Q: The target is a phosphohydrolase from Gammaproteobacteria: MTPLDLALIALDDGLKPYQAALGTDLVAYRNHCARVLHAFDSLVSDETAMRQAAVATIYHDLGIWTHGTLDYLDPSADLARDALVEMGEPGWVDPVVAMVVWHHKLRPYTGPHADVAEPYRRADSADVMLGLVRYGIDGEVLRAGRARFANAGFHKRLMQLGGRRFLRKPWSPLPMFRW

The starting minibinder is: FFFFFLDEEDRKVFEQLYRAYLKAQRKLKKLKDSGSSSDDEIDDYLFVLFLLNFFLYYFFGFFPFFFF

This is the structural model for those sequences.
Amino acid sequence: MTPLDLALIALDDGLKPYQAALGTDLVAYRNHCARVLHAFDSLVSDETAMRQAAVATIYHDLGIWTHGTLDYLDPSADLARDALVEMGEPGWVDPVVAMVVWHHKLRPYTGPHADVAEPYRRADSADVMLGLVRYGIDGEVLRAGRARFANAGFHKRLMQLGGRRFLRKPWSPLPMFRW
Amino acid sequence: FFFFFLDEEDRKVFEQLYRAYLKAQRKLKKLKDSGSSSDDEIDDYLFVLFLLNFFLYYFFGFFPFFFF
Repeated sequence: MTPLDLALIALDDGLKPYQAALGTDLVAYRNHCARVLHAFDSLVSDETAMRQAAVATIYHDLGIWTHGTLDYLDPSADLARDALVEMGEPGWVDPVVAMVVWHHKLRPYTGPHADVAEPYRRADSADVMLGLVRYGIDGEVLRAGRARFANAGFHKRLMQLGGRRFLRKPWSPLPMFRW
Repeated sequence: FFFFFLDEEDRKVFEQLYRAYLKAQRKLKKLKDSGSSSDDEIDDYLFVLFLLNFFLYYFFGFFPFFFF
């Protein structure tokens, strides 16, 4: 099995405890995560990085559903940290938390663990943009990911959440995006 | 609009986002003109336009178009 195949299995296993929280969004979130891993695999050849990205992607947006908030970066990182300690991988906390916390940064990330956090940021950002910005990822890779893992209403759901937040807090409609 | 204060990296980010905004507008117009049953695809590009308007306005002060 390839590192990507193992990461996709880990993704599905890791999302099982959150089926109730994700509800009707489960397929949309899982497929988004799968597309991110597919794109990340094209940027990074290291097997450990791929395993770390699998954990990051389980949790990276999860605070939307577990905490009911668009301020989800820190709650999501806390969930990832706890899971890594439980898995017996406390040495992965710093690189995985960097992937989670910085995946919505608009400018390239150059801080600690940028060797994994920057390609993760690019992979997630490219999927959010439907490949209209490729972030250095091959357009064929992005298209293959979207063909393999259907959107399933993910971007529509993001629009609903962002729109509702905008009506409530027009000065801070998308607080998870950072410069 | 705020280009005279942008460094090279920030200008590059702005240009990427603005080109994506124009592509999204063209794609959305094309989907609407086709009259197909692609409601999910129209919604996807509406989100991308929403996001790109937010980025251009909030981070760059560029005000290309608002519907309120």

A: All structures and changes in binding discussed here are computed predictions, unconfirmed by measurement.

Q: What does asparagine in place of the binder's Asp44 do?

A: Asp44 rests against target His155. The mutant ranks higher and becomes the baseline, the design that further mutations build on. Asn44 keeps the same contact, so the benefit may come from removing a negative charge at nearly constant size.

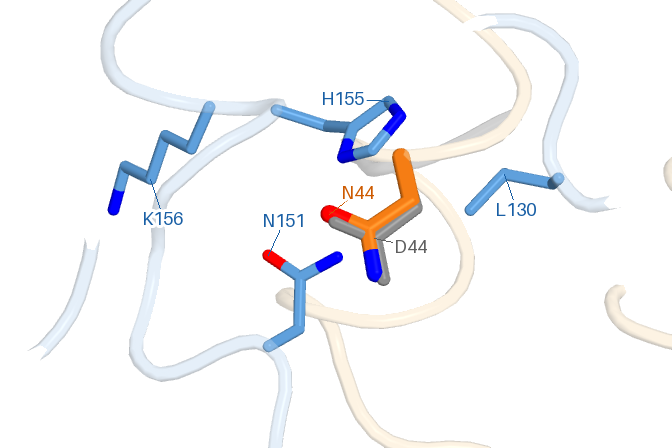
Asparagine (orange) in place of Asp44 (gray), with target residues including His155 and Lys156 in blue. Throughout, dashed lines are the polar contacts of just the one model drawn; the text goes by what most predictions agree on, which may be fewer bonds.

Q: What about tyrosine in place of Asn44, glutamine in place of Tyr45 and methionine in place of Leu52?

A: On the target, Asn44 touches His155, Tyr45 covers Leu130 and Leu132, and Leu52 meets Met129. This step is a large predicted loss and is dropped. Tyr44 adds a hydrogen bond to the target backbone and Met52 keeps its partner, but Gln45 only grazes the two leucines. Losing that aromatic cover may be costly, though no mutation is isolated.

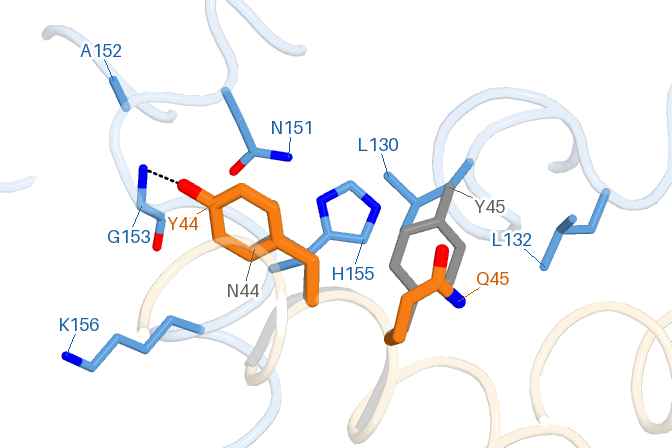
Tyrosine in place of Asn44 and glutamine in place of Tyr45, near target Leu130, Leu132 and His155.

Q: And asparagine in place of Asp10, valine in place of Phe54 and lysine in place of Phe59?

A: Asp10 forms a salt bridge with target Arg107. Phe54 lies on target Pro173, Leu174 and Phe177, and Phe59 on target Leu106 and Phe177 through Trp179. The ranking hardly moves, so the baseline stays. Asn10 hydrogen-bonds to the arginine, while Val54 and Lys59 lose target Phe177. New contacts elsewhere may compensate.

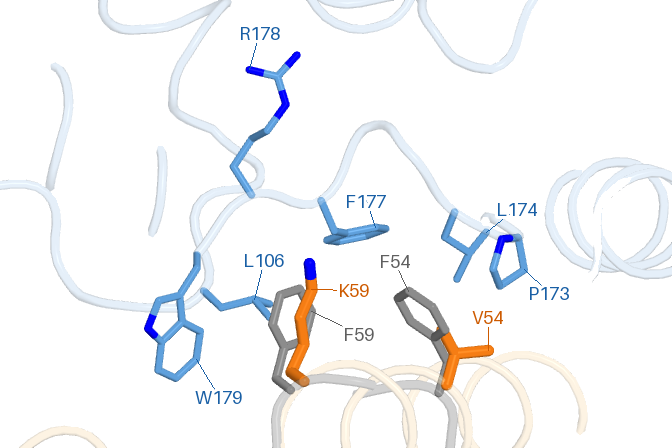
Valine in place of Phe54 and lysine in place of Phe59, near target Leu106, Leu174 and Phe177.

Q: How does lysine in place of Phe54 fare?

A: It replaces the ring beside target Pro173, Leu174 and Phe177. It is predicted to be harmless, but is not kept. Lys54 trades target Phe177 for Phe166, its hydrocarbon stem probably standing in for the ring.

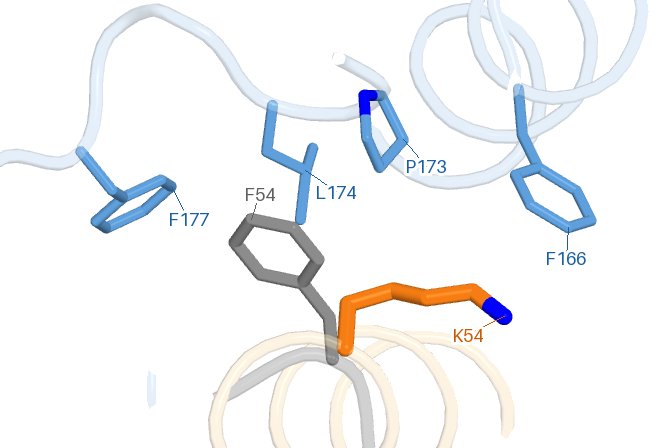
Lysine in place of Phe54, near target Phe166, Pro173 and Leu174.

Q: What happens with tryptophan in place of Val13?

A: Val13 only brushes target Arg107. The mutation is expected to reduce affinity and is discarded. Trp13 reaches target Val133, Tyr135 and Trp179, but binder Gln16 and Phe59 lose contacts, suggesting that the bulky ring displaces its neighbours.

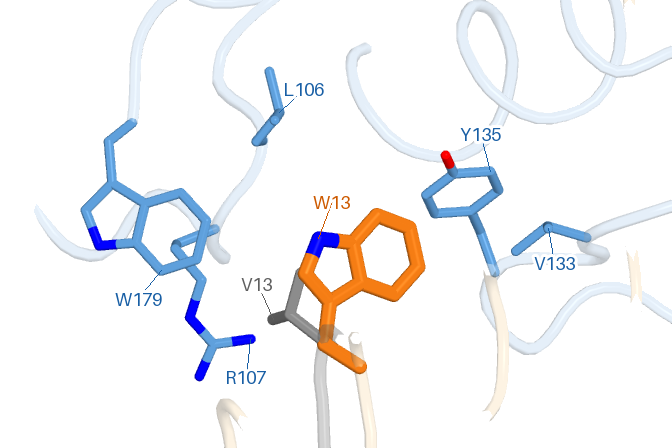
Tryptophan in place of Val13, near target Val133, Tyr135 and Trp179.

Q: What of tryptophan in place of Glu9, leucine in place of Ala20 and alanine in place of Phe47?

A: On the target, Glu9 skims Arg107 and Pro108, Ala20 touches Leu132, and Phe47 sits against His155, Leu158 and Met159. The variant is far inferior by the score, and the baseline holds. Trp9 and Leu20 gain contacts, but Ala47 cannot reach target Leu158. The missing ring is a plausible cause, although the other mutations may contribute.

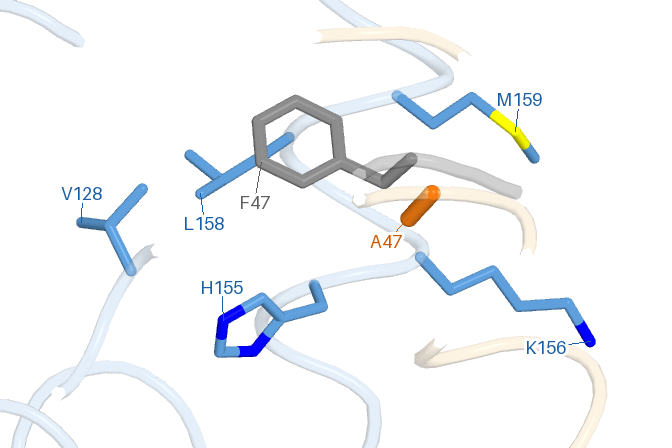
Alanine in place of Phe47, near target His155, Leu158 and Met159.

Q: And isoleucine in place of Val13, glutamate in place of Asp40 and leucine in place of Phe55?

A: Val13 and Asp40 lightly touch target Arg107 and Lys156, respectively, while Phe55 contacts target Leu106, Met129 and Phe177. This step is a predicted gain, and all three mutations enter the baseline. Ile13 settles against target Leu106 and Arg107, Glu40 hydrogen-bonds to the backbone of target Ala152 and Gly153, and Leu55 retains only target Phe177. Extra reach at positions 13 and 40 may explain it, but the credit cannot be divided.

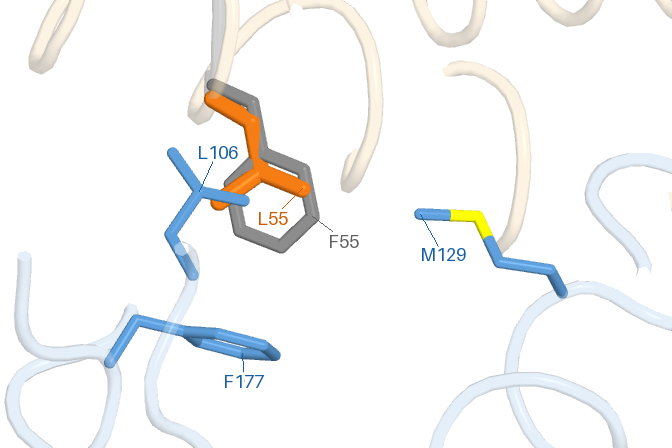
Leucine in place of Phe55, near target Leu106, Met129 and Phe177.

Q: What does aspartate in place of Asn53 do?

A: Asn53 has no lasting contact with the target. The variant ranks about level and is not adopted. Asp53 has none either, which probably explains the indifference.

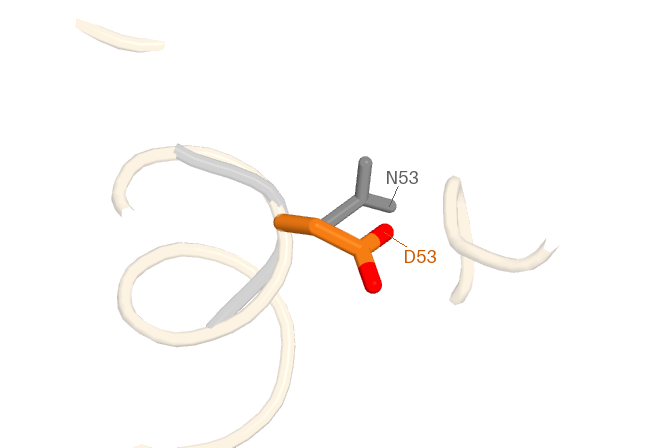
Aspartate in place of Asn53, with no target residue close enough to show.

Q: How about lysine in place of Phe59 by itself?

A: Phe59 spans target Leu106, Phe177, Arg178 and Trp179. The predicted effect is neutral, so phenylalanine stays. Lys59 still touches all but the arginine and hydrogen-bonds to the backbone of target Phe177, perhaps offsetting the lost ring.

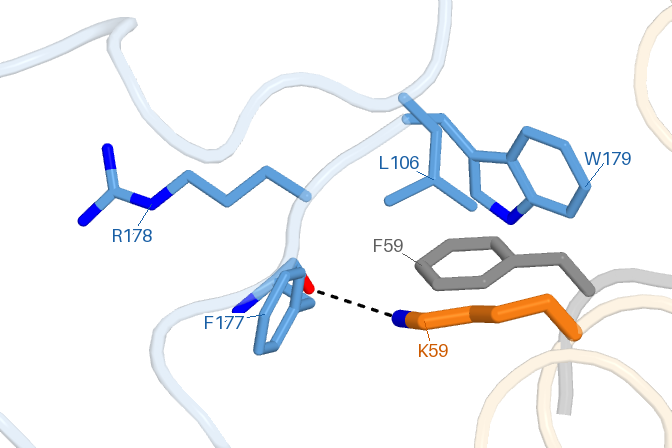
Lysine in place of Phe59, near target Leu106, Phe177 and Trp179.

Q: And leucine in place of Asp10?

A: Asp10 pairs its charge with target Arg107 and touches target Trp179. Expected affinity is about the same, and the baseline is unchanged. Leu10 leans on both residues without the salt bridge, so the charge appears dispensable.

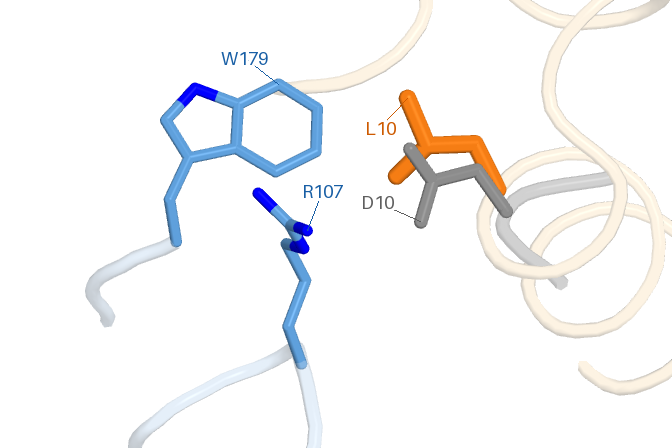
Leucine in place of Asp10, near target Arg107 and Trp179.

Q: What comes of phenylalanine in place of Val48, methionine in place of Leu51 and tyrosine in place of Phe60?

A: On the target, Val48 meets Met129 and Leu130, Leu51 meets Met129 and Phe177, and Phe60 meets Leu106 and Trp179. The combination is predicted to be very harmful and is rejected. Those contacts persist, and Phe48 and Met51 add others, while binder Phe54 loses target Phe177. Crowding is possible, but the contacts do not clearly explain so large a drop.

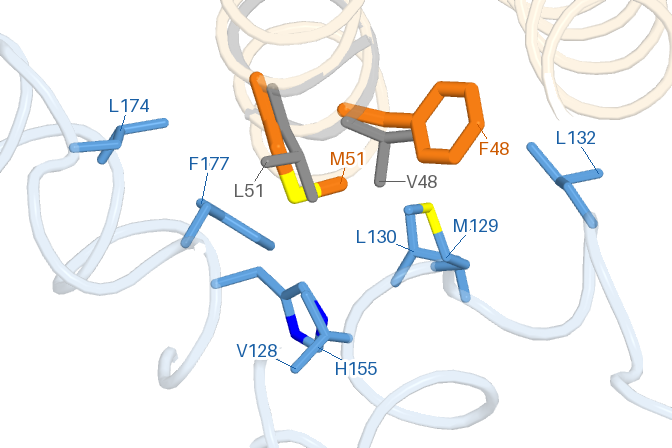
Phenylalanine in place of Val48 and methionine in place of Leu51, near target Met129, Leu130 and Phe177.

Q: What about leucine in place of Ile13, tyrosine in place of Leu51 and glutamate in place of Phe59?

A: Ile13 touches target Leu106 and Arg107, Leu51 target Met129 and Phe177, and Phe59 target Leu106 and Phe177 through Trp179. This step ranks far lower and is set aside. Leu13 and Glu59 both lose target Leu106, although Glu59 forms a salt bridge with target Arg107. Tyr51 adds target Val128 and Leu174, and its bulk and hydroxyl may suit that nonpolar patch poorly, though its effect is not isolated.

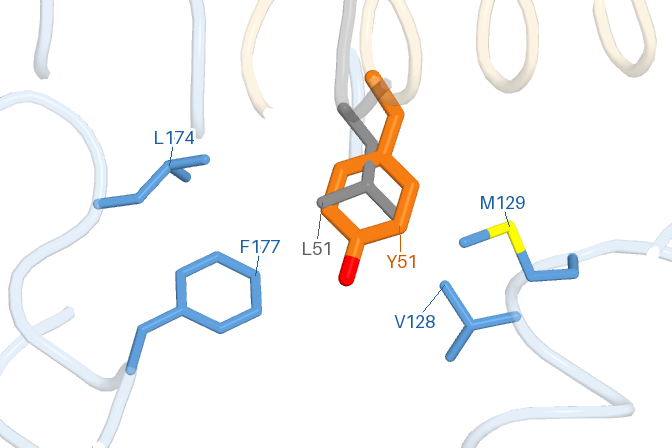
Tyrosine in place of Leu51, near target Val128, Met129, Leu174 and Phe177.

Q: And glutamate in place of Lys23, valine in place of Phe54 and lysine in place of Phe59?

A: Lys23 just grazes target Leu132, while both phenylalanines contact target Phe177 and its surroundings. There is no clear predicted gain or loss, so the baseline stands. Glu23 rests on target Leu132, Val54 keeps target Pro173 and Leu174, and Lys59 bonds to the backbone of target Phe177. Neither ring seems essential.

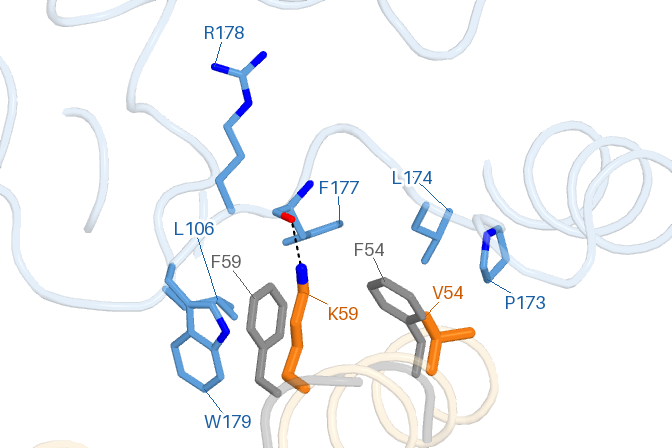
Valine in place of Phe54 and lysine in place of Phe59, near target Pro173, Phe177 and Trp179.

Q: How does methionine in place of Phe54 compare?

A: Phe54 still lies on target Pro173, Leu174 and Phe177. The mutant is comparable by the score and is not carried forward. Like lysine, Met54 exchanges target Phe177 for Phe166, suggesting an accommodating site.

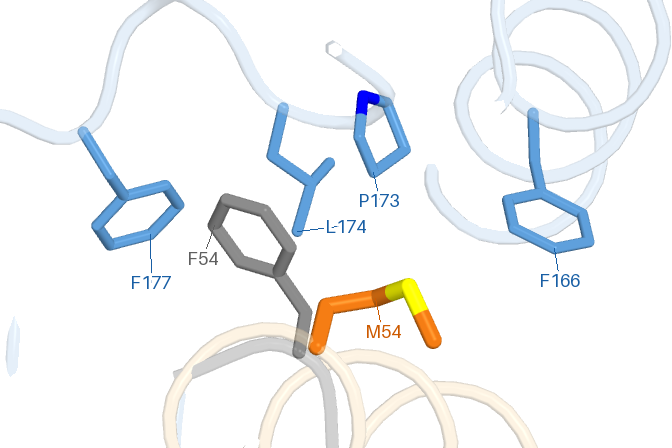
Methionine in place of Phe54, near target Phe166, Pro173 and Leu174.

Q: What does proline in place of Asp7 do?

A: Asp7, in a binder loop, makes only glancing contact with target Arg107. The mutation is predicted to be harmless, leaving the baseline as it is. Pro7 has no stable target contact, and there is probably little to lose here.

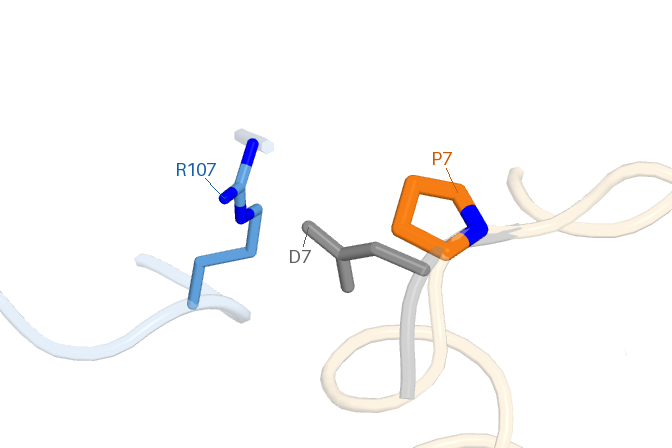
Proline in place of Asp7, near target Arg107.

Q: Which design ranks highest overall?

A: The one carrying Ile13, Glu40, Asn44 and Leu55. It is superior to the start by the score, with a confidently predicted interface: FFFFFLDEEDRKIFEQLYRAYLKAQRKLKKLKDSGSSSDEEIDNYLFVLFLLNFLLYYFFGFFPFFFF

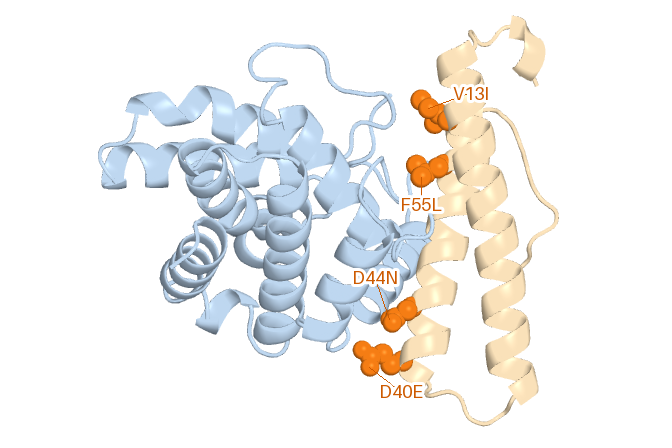
The final complex, with the target pale blue, the binder pale orange and side chains that differ from the start as orange spheres.

Q: What does this target want from a binder?

A: The predictions favor a nonpolar face on the binder's second helix. Aromatic Tyr45 covers target Leu130 and Leu132, Phe47 meets target His155, Leu158 and Met159, and Phe50 lies alongside. Aliphatic Val48, Leu51 and Leu52 gather around target Met129. Every large predicted loss alters this face, though always through combined mutations.

Around it, the predictions favor neutral asparagine over aspartate at binder position 44 and, as a set, aliphatic Ile13 and Leu55 with hydrogen-bonding Glu40. Binder positions 7, 10, 53 and 54 tolerate the replacements tried, and 59 accepts lysine. The predictions argue against tryptophan at 13 and, less certainly, against removing the rings at 45 and 47, enlarging Val48 or replacing Leu51. Touching more of the target does not by itself improve predicted binding.